# Side-chain changes in a nanobody against an NTF2-family protein

The target was a nuclear transport factor 2 family protein from Actinomycetes, or possibly one domain of it.

Target sequence: MDKIDILWAIEQIKQLKARYFRFTDTRQTADFLSCFSEDLVWIWYAADNETVLKTINGPGEFGDWLDSIGPSRMAGFSCHMGHTPEIEIVEEDFARGIWPIEDYVYNPGDKHFKGYGHYFEEYRRTNAGEWKISRCELKRLHVDILGAEGEQVAR

The site combined two stretches of the target: Thr26 to Gln28, and a run of helix and loop from Gly63 to Gly76. It offered the charges of Arg27 and Asp67 alongside the nonpolar surfaces of Pro71, Met74 and Ala75.

Starting nanobody: QVKLEESGGGLVQAGGSLRLSCAASGRTFSIDIMGWFRQTPGKERELVAAISWRSGSTHYADSVKGRFTISRDNAKSTVYLQMNSLKPEDTAVYYCAALLGPYFTLYWGPGTQVTVSS

A model of the two together, with the target as the first chain:
Amino acid sequence: MDKIDILWAIEQIKQLKARYFRFTDTRQTADFLSCFSEDLVWIWYAADNETVLKTINGPGEFGDWLDSIGPSRMAGFSCHMGHTPEIEIVEEDFARGIWPIEDYVYNPGDKHFKGYGHYFEEYRRTNAGEWKISRCELKRLHVDILGAEGEQVAR
Amino acid sequence: QVKLEESGGGLVQAGGSLRLSCAASGRTFSIDIMGWFRQTPGKERELVAAISWRSGSTHYADSVKGRFTISRDNAKSTVYLQMNSLKPEDTAVYYCAALLGPYFTLYWGPGTQVTVSS
Repeated sequence: MDKIDILWAIEQIKQLKARYFRFTDTRQTADFLSCFSEDLVWIWYAADNETVLKTINGPGEFGDWLDSIGPSRMAGFSCHMGHTPEIEIVEEDFARGIWPIEDYVYNPGDKHFKGYGHYFEEYRRTNAGEWKISRCELKRLHVDILGAEGEQVAR
Repeated sequence: QVKLEESGGGLVQAGGSLRLSCAASGRTFSIDIMGWFRQTPGKERELVAAISWRSGSTHYADSVKGRFTISRDNAKSTVYLQMNSLKPEDTAVYYCAALLGPYFTLYWGPGTQVTVSS
């Protein structure tokens, strides 16, 4: 690949992840799921960054899970902010990314948090030339867990 | 853009039942989730039950699980809360809520009083 093709792929992946953030935070579930490849592996870790709390295989499972938790979070919100990434185009149809992430997840009457860490991701390019997220895992550096009254609890 | 009106509140003896209704009017095509919250004086509103408008998936607070049932009638833009085996602790103002998307706006009804006597 020449440098222009690499730069264009990086820009497309940046815009893909920007859409991921917007669609998840606005509950646009169909559009959010379209960000993923069919062979997606999405992994959620416990605070130790080693114990797997949840693995989601494919956008279908993700959609079912999001639907199941949606009503409980009716009065809540989330805000996910990715920052300047490191993106490597490994092959014409395969890339890796590391994204600094800070997020805020709020549910009234439940604990809520501010989180800091990095997404570690893989991307696949379709035959139509679209990039999709094929693997996503989040490693935490720090989480401020807040009580129902907004009280901060150190990690 | 959405108006919510509750009905069915009132006074009931412990062990009794009530059914709350909430009719939505206006731009109801944007409703994503409807639910019921309750509030006692000096406390924050708490989620009692919620239902996904499209799928019918439900959530219940632990304190009401097995006693309360939320249901919907999409054609009438109406959500219901069947409250059975009522306890004095269920005494509160009950608020209907609707979550509309995109850029989710939470709309509230004016509330209806439920009083459960010993």

Nanobody residues are numbered sequentially along the chain, without an antibody numbering scheme. All structures and binding changes here were computed, and none was measured. Each design was compared with the reference, the best design up to that point, which was initially the starting nanobody.

## Ile33Tyr + Met34Ile + Phe104Glu

In CDR1, Ile33 lay against the target's Gly70, Pro71 and Met74, while Met34 only grazed Met74. Phe104 in CDR3 rested on the target's Thr26 and Arg27. With all three replaced, predicted binding was much weaker, and the nanobody had no reliable placement. Tyrosine may have been too bulky at position 33, but the changes could not be judged separately.

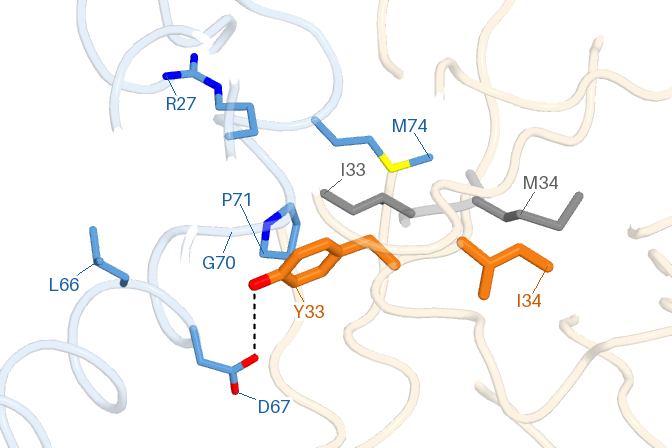
Ile33Tyr and Met34Ile near the target's Gly70, Pro71 and Met74, with old side chains in gray, new ones in orange and target residues in blue. In every panel, a dashed line is a polar contact in that particular model; only those that persist from model to model count as bonds in the text.

## Leu99Phe

Leu99 in CDR3 touched both Arg27 and Met74, bridging the two stretches of the target site. The modelled interface deteriorated with phenylalanine there. The ring kept Arg27 but lost Met74, and the binder's Phe104 came away from Arg27. New contacts elsewhere, from the binder's Leu47 and Ala50 to Met74 and from Ser52 to Asp67, did not compensate. A rigid ring probably fitted this junction less well than leucine.

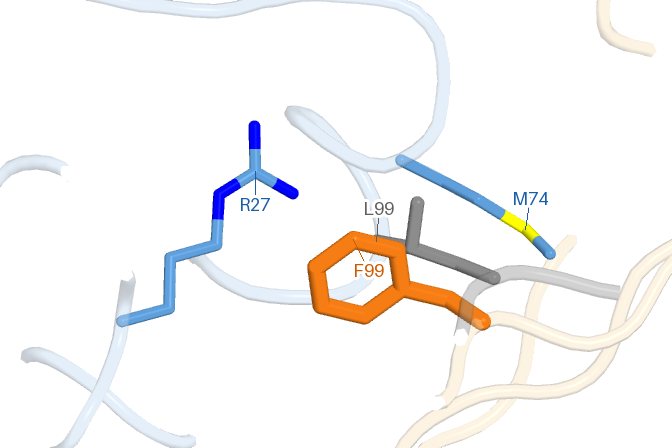
Leu99Phe beside the target's Arg27 and Met74.

## His59Tyr

His59 in CDR2 sat against the target's Pro71 and Ser72. Exchanging it for tyrosine left predicted affinity essentially unchanged, and the reference stayed. Tyrosine covered the same residues, suggesting that either flat ring could serve against the proline.

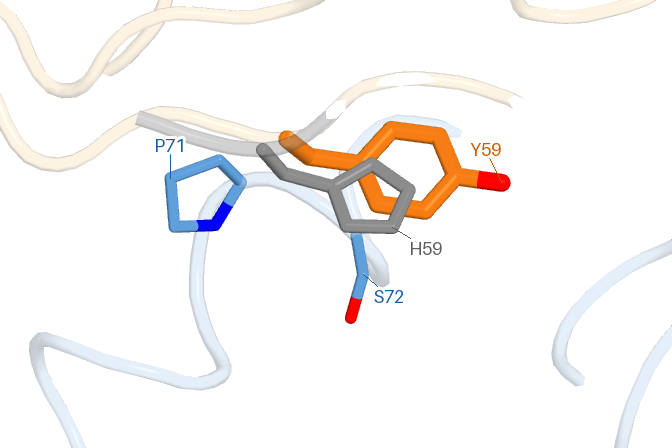
His59Tyr with the target's Pro71 and Ser72.

## Ile51Leu + Leu99Arg + Leu106Phe

Ile51 in CDR2 only brushed the target's Pro71. In CDR3, Leu99 spanned Arg27 and Met74, and Leu106 lay on Met74 and Ala75. The predicted effect was strongly negative, with no dependable binding arrangement. A positive charge beside the target's Arg27 or crowding at Ala75 could have been responsible, though neither was isolated.

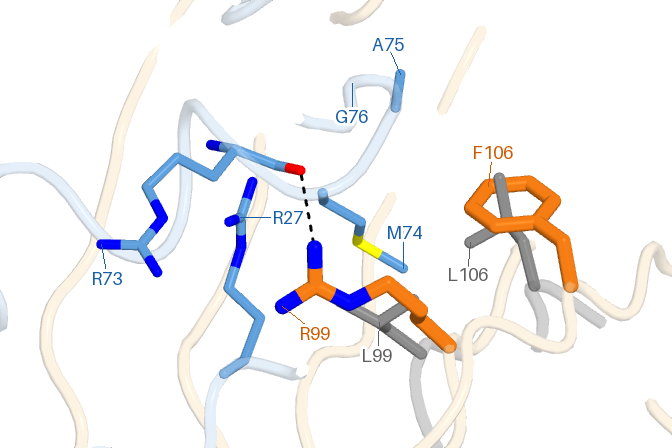
Leu99Arg and Leu106Phe near the target's Arg27, Met74 and Ala75.

## Leu99Lys

This design put lysine in place of the leucine between the target's Arg27 and Met74. The modelled interaction got weaker. Lys99 lost Arg27 and hardly reached Met74. The binder's Ile33 also lost Gly70, Phe104 lost Arg27, and Pro102 shifted from Gln28 to Thr26. Repulsion between lysine and the target's arginine was a plausible cause, consistent with the design containing Leu99Arg.

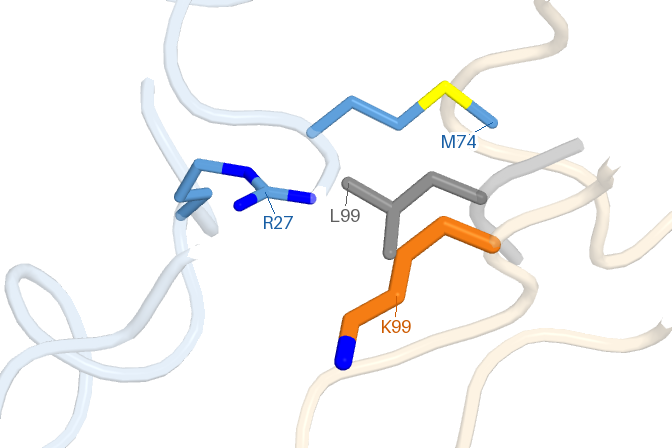
Leu99Lys beside the target's Arg27 and Met74.

## His59Asp

Aspartate replaced the CDR2 histidine that covered the target's Pro71 and Ser72. Predicted affinity decreased sharply, and the complex could not be modelled convincingly. Since tyrosine had been tolerated, the likely problem was trading a ring for a short, charged group, which is costly to bury against proline.

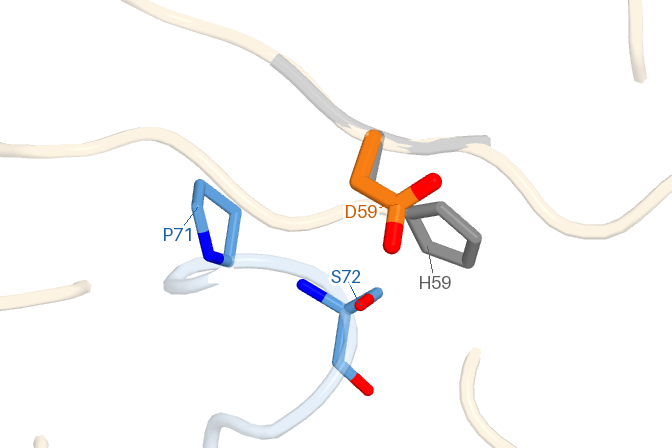
His59Asp laid onto the reference pose, by the target's Pro71 and Ser72.

## Asp32Tyr + Ile33Ala + Tyr103Gly

Asp32 in CDR1 made only glancing contact with the target's Arg27. Ile33 covered Gly70, Pro71 and Met74, and Tyr103 in CDR3 leaned on Thr26. The modelled interface deteriorated badly, leaving the nanobody's position uncertain. Alanine and glycine removed side-chain surface from both parts of the site, a reasonable explanation, although Asp32Tyr may also have contributed.

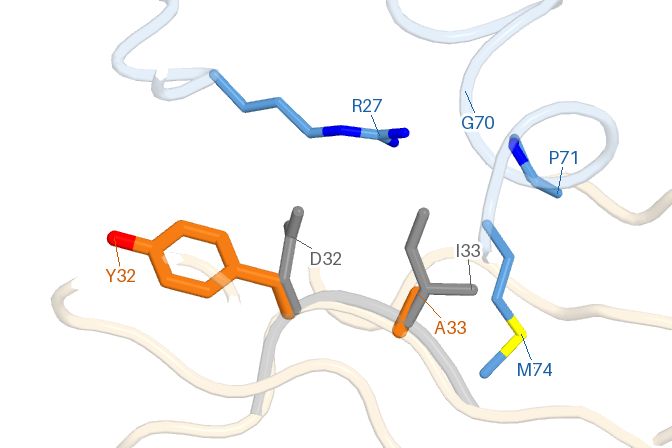
Asp32Tyr and Ile33Ala laid onto the reference pose, near the target's Arg27, Gly70, Pro71 and Met74.

## Ser55Asp

The hydrogen bond from Ser55 in CDR2 went to the target's Asp67. With aspartate in its place, predicted binding was far weaker and no trustworthy pose emerged. The change presumably removed a hydrogen-bond donor and set one negative charge against another.

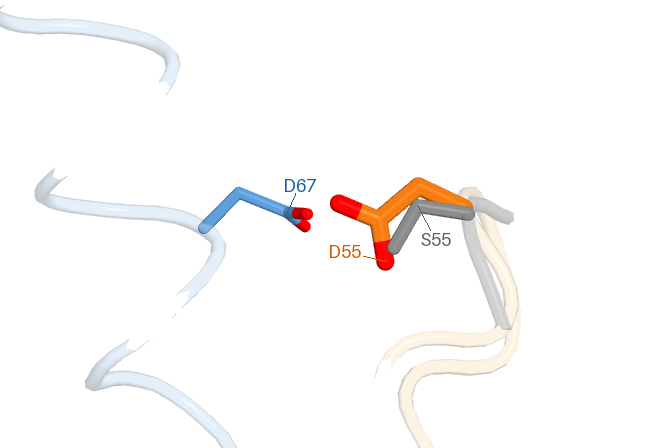
Ser55Asp laid onto the reference pose, next to the target's Asp67.

## Leu106Val

Leu106 in CDR3 contacted the target's Met74 and Ala75, and valine shortened it by one carbon. The modelled interaction got much weaker, with no settled placement on the target. Valine is still hydrophobic, so its shorter reach or its branching close to the backbone probably mattered.

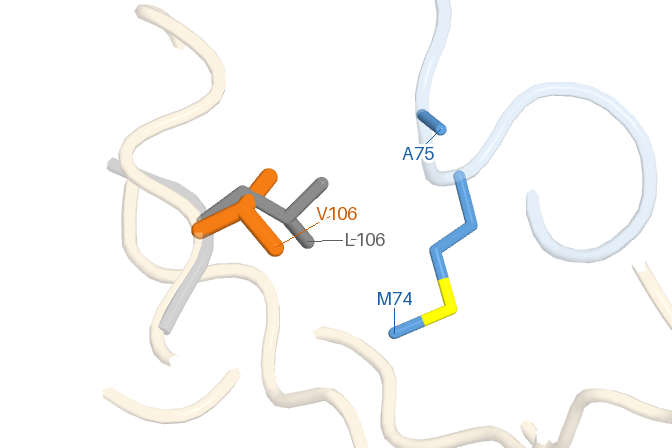
Leu106Val laid onto the reference pose, by the target's Met74 and Ala75.

## Phe104Tyr

This change added a hydroxyl to the CDR3 ring resting on the target's Thr26 and Arg27. The predicted effect was neutral, so the change was not kept. Tyr104 preserved the packing and formed a hydrogen bond to the backbone of Arg27. That bond may only have repaid the cost of taking the hydroxyl out of water.

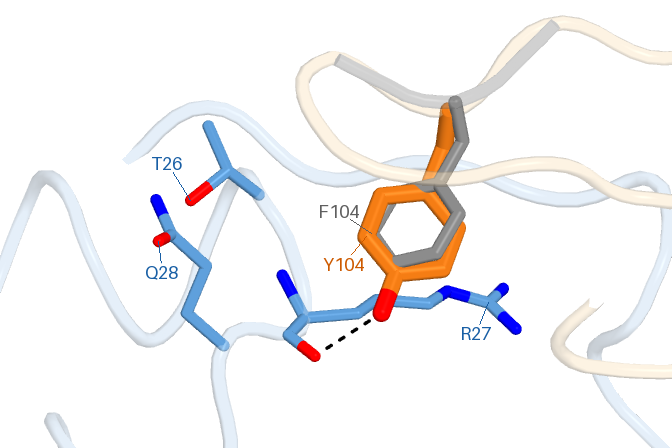
Phe104Tyr with the target's Thr26, Arg27 and Gln28.

## Met34Leu + Ser52Asp + Tyr103Gln

Met34 lightly touched the target's Met74, Ser52 in CDR2 skimmed Asp67 and Pro71, and Tyr103 lay against Thr26. Predicted affinity decreased greatly, and no credible complex was obtained. As with Ser55Asp, a carboxylate near the target's Asp67 was a suspect, but so was the loss of the ring at position 103.

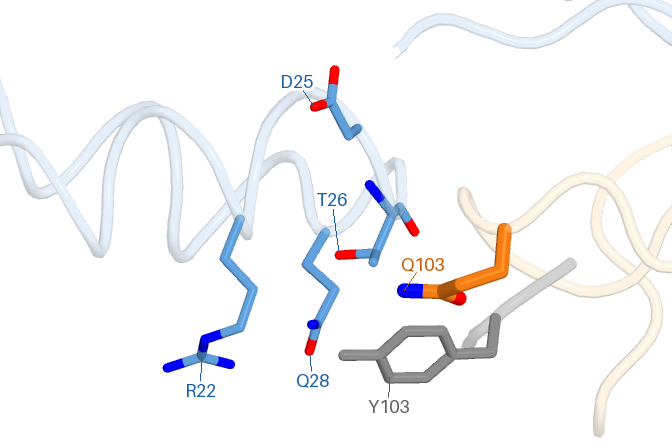
Tyr103Gln laid onto the reference pose, near the target's Asp25, Thr26 and Gln28.

## Pro102Gly

Pro102 in CDR3 lay against the target's Gln28. With glycine there, the modelled interface improved, and this design became the reference. In place of the Gln28 contact, Gly102 made a backbone-to-backbone hydrogen bond with the target's Thr26. Glycine has the amide hydrogen that proline lacks and allows more backbone conformations, and either could have helped the loop meet the target.

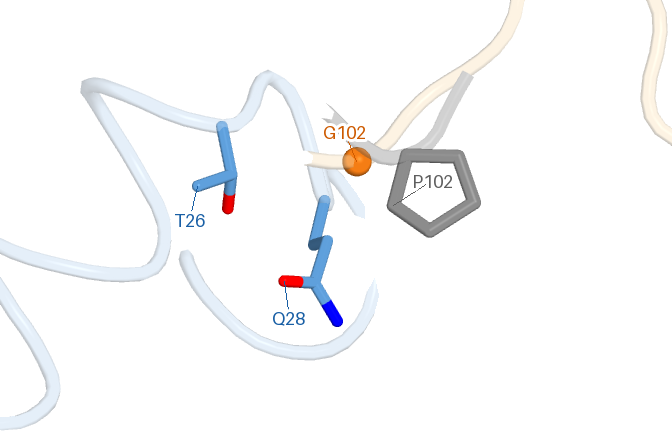
Pro102Gly with the target's Thr26 and Gln28.

## Leu99Gln + Leu100Gly + Phe104Asp

These CDR3 changes were made on top of Pro102Gly. Leu99 still bridged the target's Arg27 and Met74, whereas Leu100 and, by now, Phe104 had no persistent contact with the target. Predicted binding was stronger, and all three changes were carried forward.

Gln99 lay along Arg27 and hydrogen-bonded to it, Gly100 just reached Arg27, and Asp104 made no lasting contact. Elsewhere, the binder's Leu47 met Met74, and Arg54 settled against Asp67 and formed a salt bridge with the target's Asp64. A neutral, flexible amide may have suited Arg27 where a ring or a positive charge had not, but no single change could be credited.

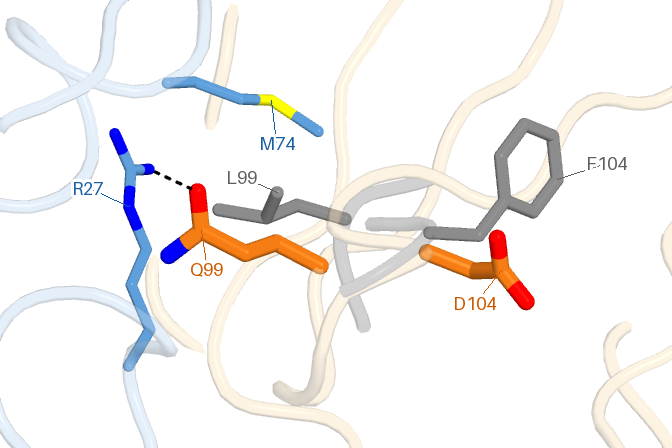
Leu99Gln and Phe104Asp, with the target's Arg27 and Met74.

## Arg54Ala

Arg54 in CDR2 now had a salt bridge to the target's Asp64, a hydrogen bond to the backbone of Gly63 and packing against Asp67. Cutting it back to alanine made no appreciable difference to predicted affinity, and the reference kept its arginine. Ala54 held none of those contacts. They may have been worth little because water competes for exposed charges and a long side chain is costly to immobilize.

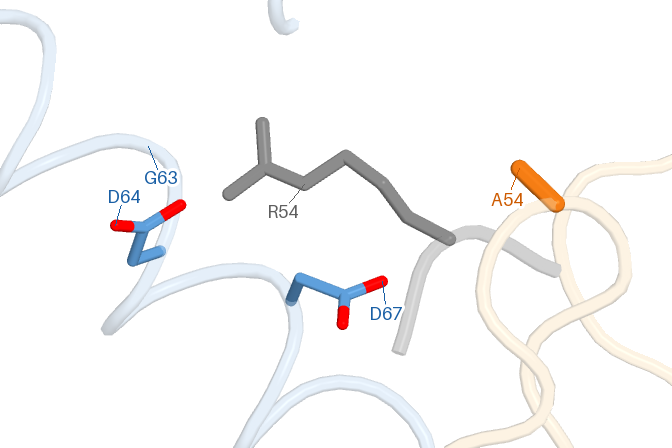
Arg54Ala with the target's Gly63, Asp64 and Asp67.

## Ile33Leu

Ile33, lying over the target's Gly70, Pro71 and Met74, was swapped for its isomer. The modelled interaction was about as strong as before, and isoleucine was retained. Leucine touched the same residues, so this patch appeared to accept either branching pattern in a hydrophobic side chain of this size.

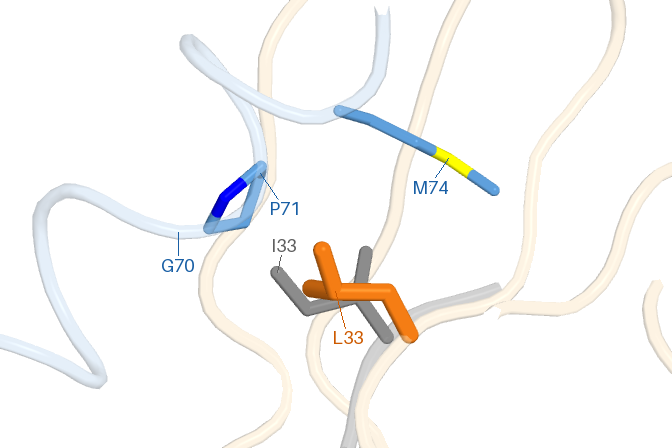
Ile33Leu against the target's Gly70, Pro71 and Met74.

## Met34Tyr

Tyrosine replaced the CDR1 methionine that had only a marginal contact with the target's Met74. Predicted affinity increased, making this design the new reference. Tyr34 itself still scarcely touched Met74. The binder's Gln99 exchanged its hydrogen bond to Arg27 for one to the backbone of Ala75, while Leu47 and Leu106 lost Met74. These contacts did not clearly explain the gain. Position 34 usually points into the nanobody's core, so the effect may have come through repositioning of the loops.

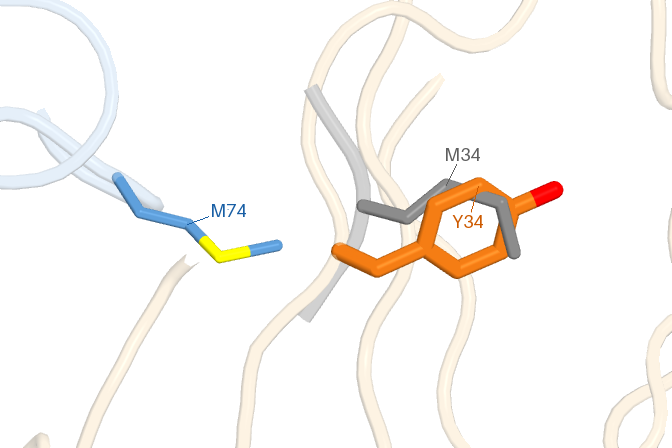
Met34Tyr near the target's Met74.

## The resulting nanobody

The best design carried Met34Tyr + Leu99Gln + Leu100Gly + Pro102Gly + Phe104Asp. Its predicted binding was much stronger than that of the starting nanobody, and its interface was modelled with confidence.

Final sequence: QVKLEESGGGLVQAGGSLRLSCAASGRTFSIDIYGWFRQTPGKERELVAAISWRSGSTHYADSVKGRFTISRDNAKSTVYLQMNSLKPEDTAVYYCAAQGGGYDTLYWGPGTQVTVSS

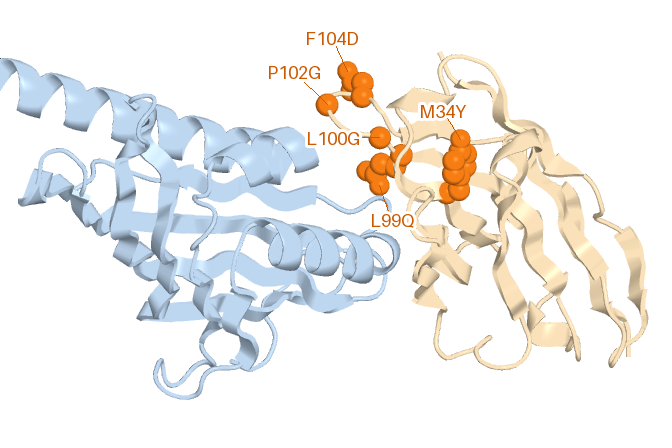
The final complex, with the target in pale blue, the nanobody in pale orange and the side chains that differ from the start as orange spheres.

## What the predictions favored for this target

The target's Pro71, Met74 and Ala75 formed the nonpolar center of the site, covered by the binder's Ile33, Phe37, Ala50, His59 and Leu106. The predictions favored isoleucine or leucine at position 33, a ring such as histidine or tyrosine at 59, and leucine at 106. Aspartate at 59 and valine at 106 were both strongly disfavored.

The target's Asp67 was met by hydrogen-bond donors, the binder's Ser52 and Ser55. The predictions argued against an acid there, most directly at position 55. Arg54 also paired with Asp67 in the final model, but its side chain had seemed dispensable when tested earlier.

At the target's Thr26 and Arg27, the favored arrangement was glycine at binder position 102 for a backbone hydrogen bond, with Tyr103 against Thr26 and a neutral glutamine at 99. Glutamine was tested only alongside Gly100 and Asp104, and Tyr103 was never changed alone. A positive charge or a phenyl ring at 99 was best avoided. Tyrosine at 34 was also favored, apparently for an indirect effect on how the loops met the target.